# Substitutions in a minibinder against a TetR-like C-terminal domain

The binder covers a mostly helical surface of a TetR-like C-terminal domain-containing protein from an unclassified Streptosporangium. The site runs from the N-terminal tail along the first helix to a leucine- and tyrosine-rich patch on later helices. All structures and binding effects here are predictions, however plausible, and none has been measured.

Target sequence: MTIRHPTKDDLLMAALEHARAPDMDAAPAGQSIDELTSSIAELFSRPRFRTLMARVIGASVDYPKLVTAYTERYLQPRLNALAQIAQQAIDAGHLPPDTDPSVIQDILASSIGSVLLQHAEDVTAAQLERRLRILLHHIGYQP

Starting binder, 64 residues: MKMTKEEKLKKLKKVVGKELAEKGKIKDENGNPPDFTDKEQPELYFIYKMFKTDEEIEEIIKKV

Co-folded model of the target and the binder:
Amino acid sequence: MTIRHPTKDDLLMAALEHARAPDMDAAPAGQSIDELTSSIAELFSRPRFRTLMARVIGASVDYPKLVTAYTERYLQPRLNALAQIAQQAIDAGHLPPDTDPSVIQDILASSIGSVLLQHAEDVTAAQLERRLRILLHHIGYQP
Amino acid sequence: MKMTKEEKLKKLKKVVGKELAEKGKIKDENGNPPDFTDKEQPELYFIYKMFKTDEEIEEIIKKV
Repeated sequence: MTIRHPTKDDLLMAALEHARAPDMDAAPAGQSIDELTSSIAELFSRPRFRTLMARVIGASVDYPKLVTAYTERYLQPRLNALAQIAQQAIDAGHLPPDTDPSVIQDILASSIGSVLLQHAEDVTAAQLERRLRILLHHIGYQP
Repeated sequence: MKMTKEEKLKKLKKVVGKELAEKGKIKDENGNPPDFTDKEQPELYFIYKMFKTDEEIEEIIKKV
């Protein structure tokens, strides 16, 4: 417990933590590209999760400090885990050996942005997973 | 009568101050929950809208 003058950053971080909990504890899960792809597809088929991501993306211009705080606290650890799983897949021969593991992040992030723009109302986990697997196939992913 | 956005924002600032004090993170020099009501924080309502429905926000606000 700290006794000090509260700042606007204190308000921002506490509001993020309070508003997020407990309903948004879900995160992409898995130890492989296959498991992560299925998990990401399932999460982004949920209206609340799609709304969250759309609003985070939309806030990047008007509220860059909010987006930075959200990214550092909640998104970056998941991106780091994904990069490790991508590297493991490269090492195991499931992706071409010259693959930059950050491309996997970019493909998944770009696909989510495209889905939010093109299918604002209804998309199923099966539809999302099919789109993601087509993209993975085009970059040489071999499950 | 439905609350205005300004009334909702004021109540959300009280919620956050109470949350910080209850979690044992920050208190003012008198041991009270921090008071954010005079701070300009336009993104605060947007933050709650990222995660919650209007109905859920109303339930949160009722507690203060």

The binder's first helix and second helix lie against the target, and the long loop between them follows the target's tail. Each variant is built from, and compared with, the working design, which is the best so far. All substitutions are in the binder.

## The long loop and the target's N-terminal end

The first variant, F36L+Q41L, changes loop residues Phe36, which touches target Pro6 and Leu11, and Gln41, which touches target Lys8 and Leu11. It is expected to be a stronger binder and becomes the working design. Leu36 keeps only the Leu11 contact, while Leu41 keeps both of its partners. Leucines plausibly suit this hydrophobic spot, though their contributions cannot be separated.

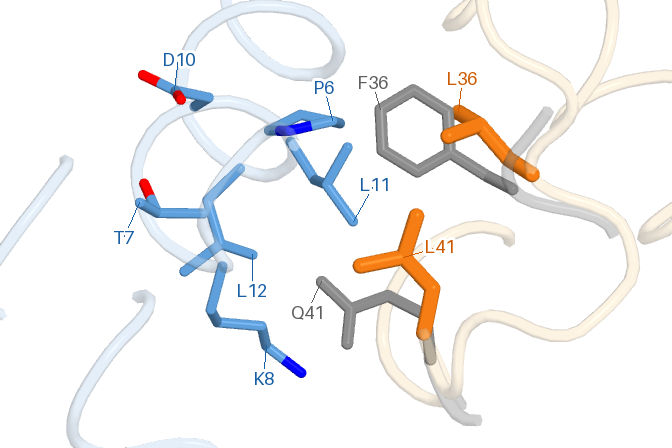
F36L+Q41L near target Pro6, Lys8 and Leu11, with old side chains gray, new ones orange and target residues blue. Each close-up shows one of several predicted models, with close polar atoms joined by dashes; the description keeps to bonds found in a majority of the models.

K25Y replaces a loop lysine whose backbone hydrogen-bonds to that of target Thr2. A much weaker binder is expected. Tyr25 only grazes target Thr2 and Arg4, and binder residues 25 and 27 both lose their backbone bonds to Thr2, suggesting that the loop's pairing with the tail is disturbed.

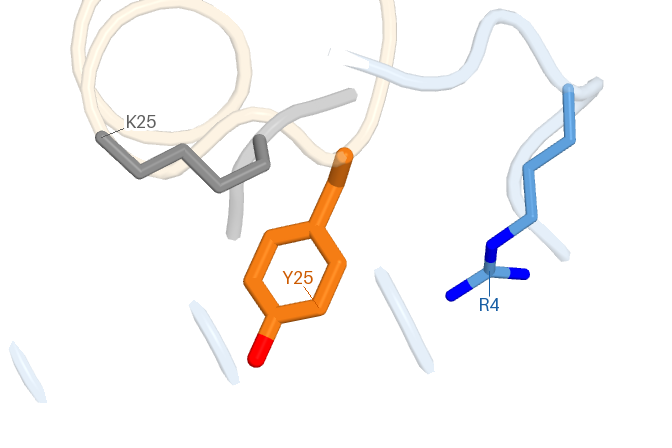
K25Y beside target Arg4.

Nearby, K27E alters a lysine that rests on target Met1 and bonds to the Thr2 backbone. The variant is expected to bind more weakly. Glu27 forms a salt bridge with target Arg4, but the backbone pairing moves to Ile3, and this shift may cost more than the charge pair returns.

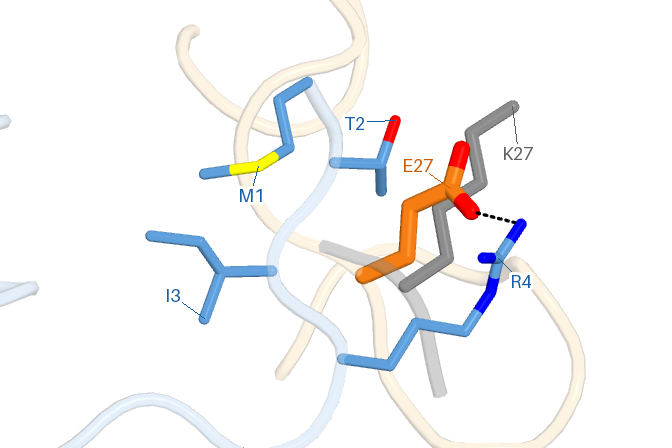
K27E with target Met1, Thr2, Ile3 and Arg4.

## The binder's helices and the loop between them

L20V+D28R changes first-helix Leu20, which sits against target Pro6, Asp10 and Ala14, and loop Asp28, which brushes target Ile3. The prediction is a weaker binder. Val20 makes only glancing contacts and Arg28 no lasting one. Valine may be too short, although either substitution could be responsible.

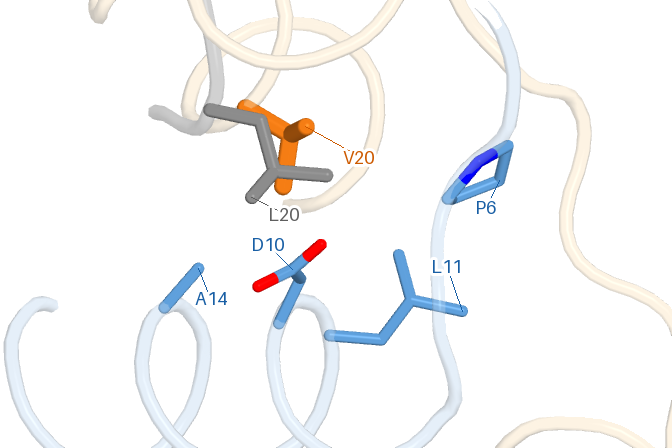
L20V among target Pro6, Asp10, Leu11 and Ala14.

L20A+L41V shortens the same leucine along with Leu41, the partner of target Lys8 and Leu11. This pair is expected to weaken binding greatly. Ala20 reaches only target Ala14 and Val41 loses steady contact, so reduced hydrophobic packing is a likely cause.

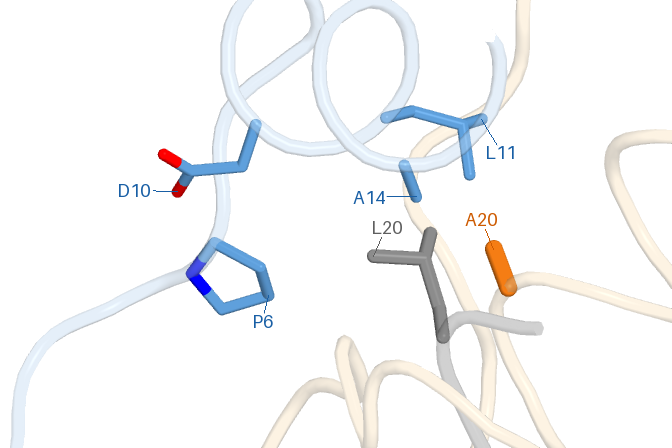
L20A with target Pro6, Asp10, Leu11 and Ala14.

In the second helix, L44A trims a leucine that lightly touches target Ala15. The variant is expected to be a far weaker binder, and no reliable binding arrangement emerges. So small a contact does not explain this; Leu44 may instead support the binder's own fold.

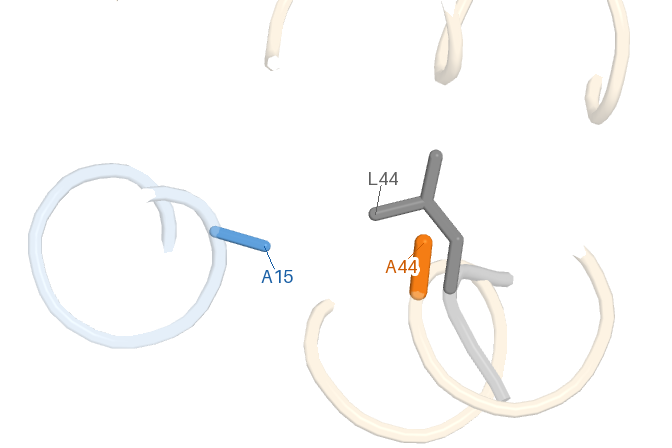
L44A beside target Ala15.

E19R+L36M replaces first-helix Glu19, which lies on target Ala14 and His18, and Leu36, which lies on target Leu11. Predicted binding is much weaker. Arg19 retains only His18, while Met36 keeps Leu11 and adds Pro6. The contacts give no clear reason for so large a drop.

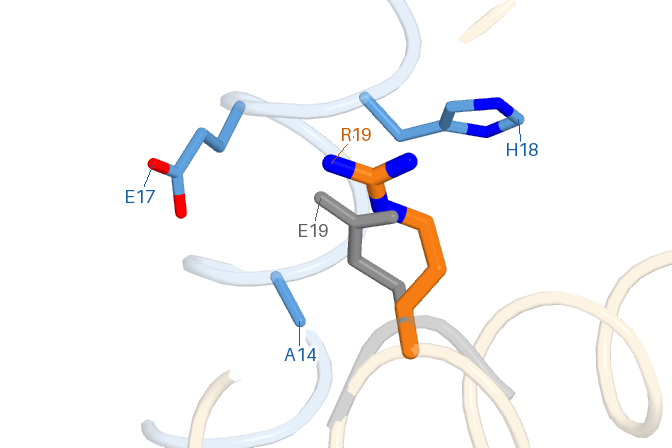
E19R near target Ala14, Glu17 and His18.

E40W exchanges a loop glutamate at the fringe of target Lys8 for tryptophan. A far weaker binder is expected. Trp40 finds no stable partner on the target, so the change may trade a favorable nearby charge for an exposed ring.

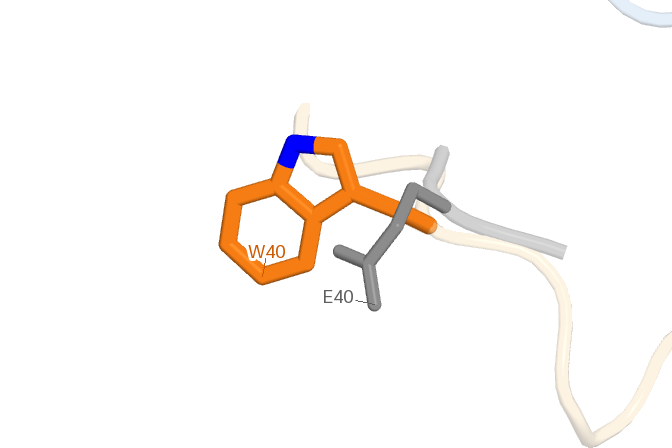
E40W, with no target residue close enough to be drawn.

## The second helix and the tail-binding loop

K25I+F51I changes Lys25, backbone-paired with target Thr2, and second-helix Phe51, which contacts target Leu16, Ala19, Arg20, Met24, Leu52 and Tyr70. The variant is expected to bind much more weakly. Ile25 pairs with target Ile3 instead. Ile51 gains a backbone bond to target Arg48 but loses Leu16, Leu52 and Tyr70. Both the shifted loop and the missing ring could contribute.

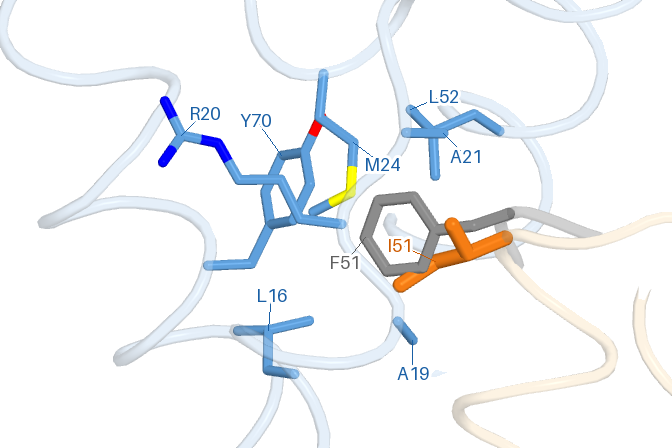
F51I with target Leu16, Ala19, Arg20, Met24, Leu52 and Tyr70.

I26N+E40Q alters loop residues Ile26, which rests on target Arg4 and Asp10, and Glu40, near target Lys8. Expected binding falls sharply. Asn26 hydrogen-bonds to the Arg4 backbone but gives up the packing, and Gln40 stays marginal. The new bond probably cannot offset the lost nonpolar contact, the lost charge, or both.

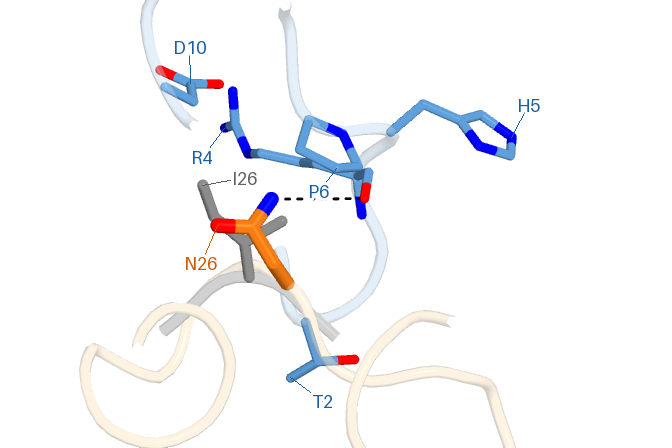
I26N near target Thr2, Arg4, Pro6 and Asp10.

E43S+Y48L changes two second-helix residues. Glu43 forms a salt bridge with target Lys8 and touches Leu12, Tyr63 and Leu66, while Tyr48 hydrogen-bonds to target His18 and covers Ala19. The result is expected to be a far weaker binder, with no dependable placement on the target. Removing both polar anchors together is a plausible cause.

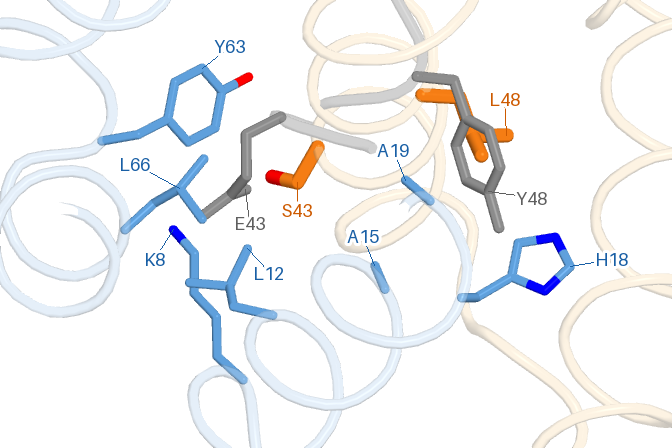
E43S+Y48L with target Lys8, His18, Ala19 and Tyr63.

F51Y adds a hydroxyl to the ring lying among target Leu16, Met24, Leu52 and Tyr70. This variant is expected to be a stronger binder and is carried forward as the working design. Tyr51 leaves Leu16, Met24 and Tyr70, keeps Ala19, Arg20 and Leu52, reaches Ala21, and hydrogen-bonds to target Asp25. The site apparently rewards a ring that also engages its polar rim.

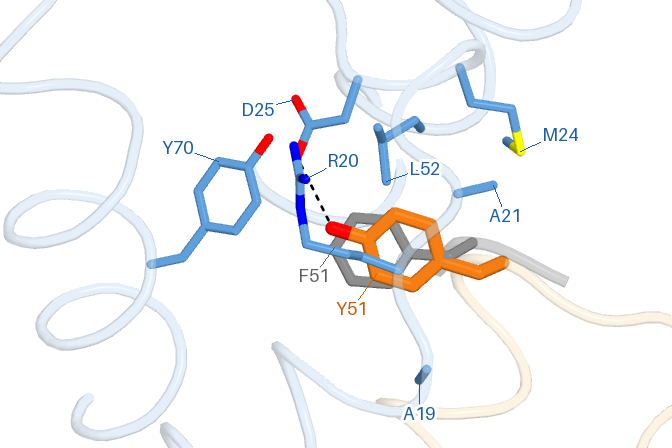
F51Y among target Ala19, Arg20, Ala21, Asp25 and Leu52.

I26S+P42Y replaces Ile26, now against target Arg4, Pro6 and Asp10, and loop Pro42, which skims target Lys8 and Tyr63. A much weaker binder is predicted. Neither new side chain makes more than light contact. Lost packing at 26 or lost proline rigidity at 42 could explain the decline.

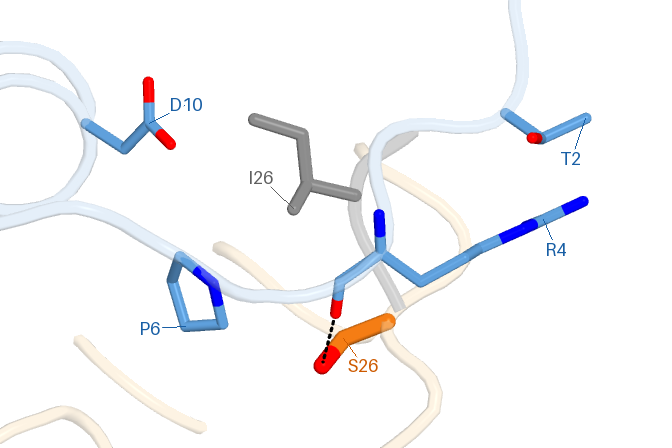
I26S near target Thr2, Arg4, Pro6 and Asp10.

V15Y+I26R changes the same isoleucine and first-helix Val15, which touches target His18. The variant is expected to be a far weaker binder. Tyr15 keeps His18, but Arg26 holds only target Pro6, and binder Lys25 loses its bond to the tail. A positive charge near target Arg4 may be unfavorable, though its effect is not isolated.

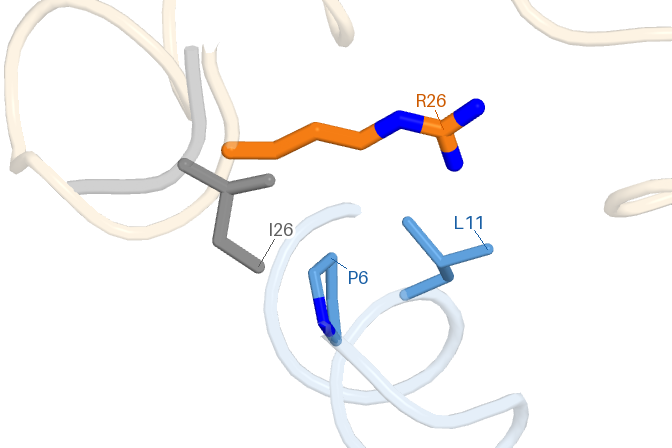
I26R with target Pro6 and Leu11, showing the old binder laid onto the new pose.

## Around the target's first helix and tail

Y48F removes the hydroxyl from the tyrosine that bonds to target His18 and rests on Ala19. Weaker binding is expected. Phe48 contacts both residues but cannot make the hydrogen bond, which suggests that the hydroxyl matters even when packing is preserved.

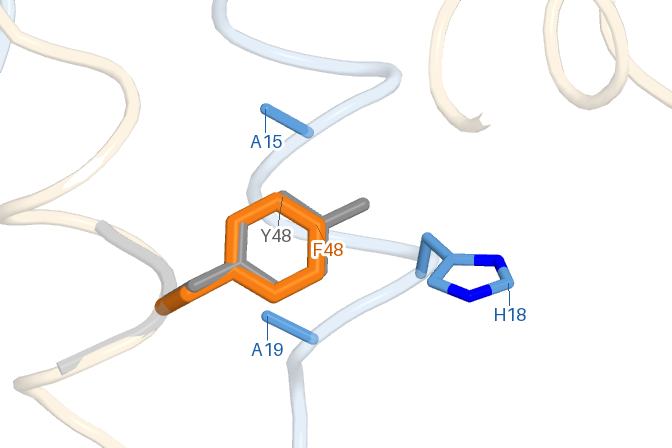
Y48F with target Ala15, His18 and Ala19.

L36Y puts a ring in place of the leucine on target Leu11. It is expected to give a much weaker binder. Tyr36 touches Leu11 and adds Pro6, but binder Val15, Glu19 and Leu20 each lose contact elsewhere. The bulkier group may displace the binder's first helix.

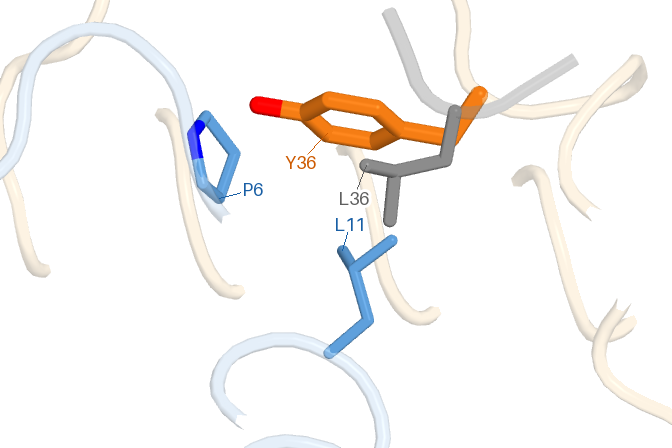
L36Y beside target Pro6 and Leu11.

E29F replaces a loop glutamate that just reaches target Ile3. The expectation is a far weaker binder, whose position on the target is uncertain. The original contact is too slight to account for this, and a change in loop shape is one possibility.

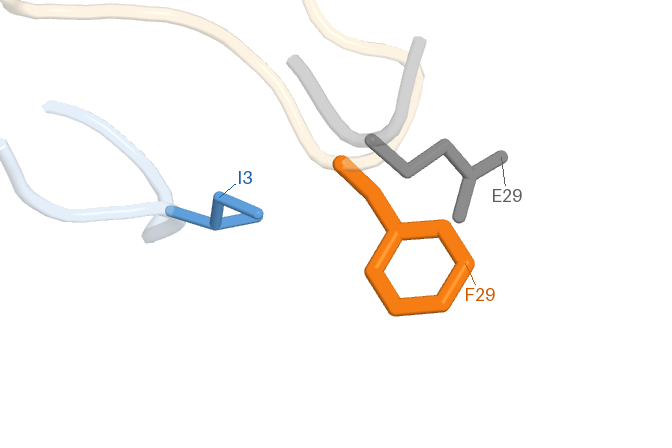
E29F near target Ile3, with the variant laid onto the earlier design's pose.

K25I+Y51F changes Lys25, paired with target Thr2, and Tyr51, bonded to target Asp25. This variant is expected to bind far more weakly. Phe51 resumes its earlier contacts without the Asp25 bond, and Ile25 again pairs with target Ile3. Undoing F51Y likely explains part of the loss, and the shifted loop may add to it.

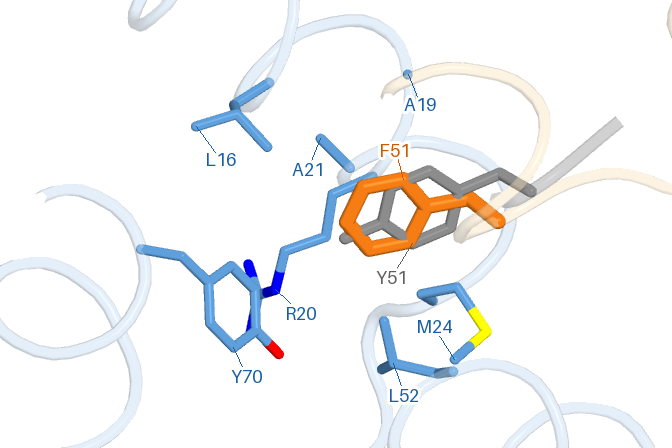
Y51F among target Leu16, Ala19, Arg20, Met24, Leu52 and Tyr70.

V15T+I26K alters Val15, on target His18, and Ile26, on target Arg4, Pro6 and Asp10. A much weaker binder is expected. Thr15 retains His18, whereas Lys26 only brushes Arg4 and Pro6, and the flanking backbone bonds to target Thr2 disappear. Ile26 may help hold the loop against the tail, although it is never changed alone.

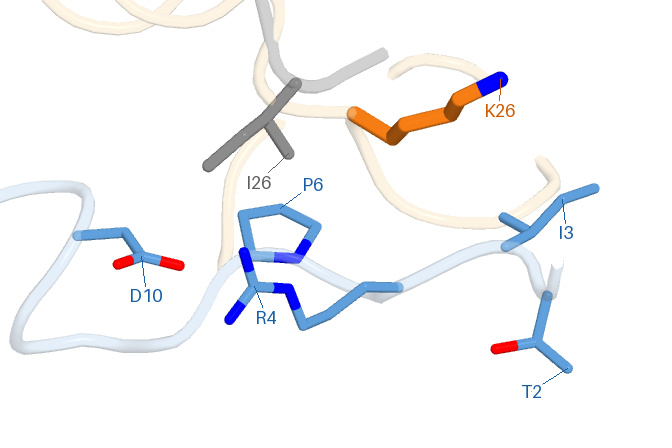
I26K with target Thr2, Ile3, Arg4, Pro6 and Asp10.

## The final interface

The best design carries F36L+Q41L+F51Y. It is expected to be a far stronger binder than the starting design, and its interface is predicted with confidence.

Final binder: MKMTKEEKLKKLKKVVGKELAEKGKIKDENGNPPDLTDKELPELYFIYKMYKTDEEIEEIIKKV

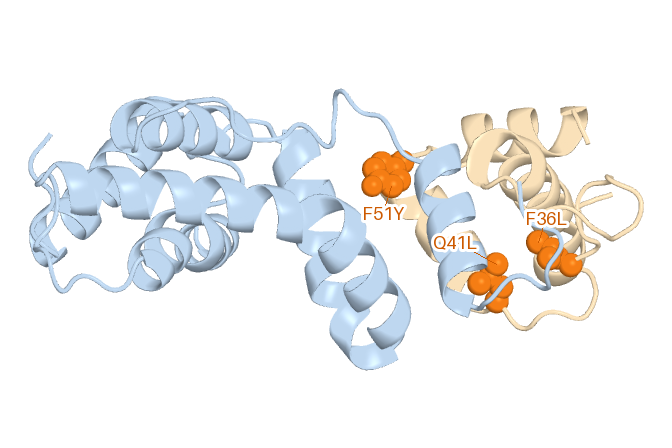
The final complex, with the target pale blue, the binder pale orange and side chains that differ from the start as orange spheres.

Along the target's tail, the predictions favor binder Lys25 and Lys27, backbone-paired with target Thr2, and a nonpolar Ile26 between them. On the target's first helix they favor leucines: binder Leu20 over Pro6, Asp10 and Ala14, and binder Leu36 and Leu41 on Leu11. Much of this evidence comes from paired substitutions.

The binder's second helix supplies Phe46, Ile47 and Met50 to the hydrophobic patch around target Leu16, Leu52, Leu66 and Tyr70, though these positions are untested. Around them, the predictions favor tyrosines at 48 and 51, bonding to target His18 and Asp25, and appear to favor Glu43 opposite target Lys8.

They disfavor shortening Leu20 or Leu44, polar or charged residues at 26, shifts in the tail pairing, and new rings at loop positions 25, 29 and 40 or in place of Leu36. Even residues with little target contact, such as Glu29, Glu40 and Leu44, appear worth keeping.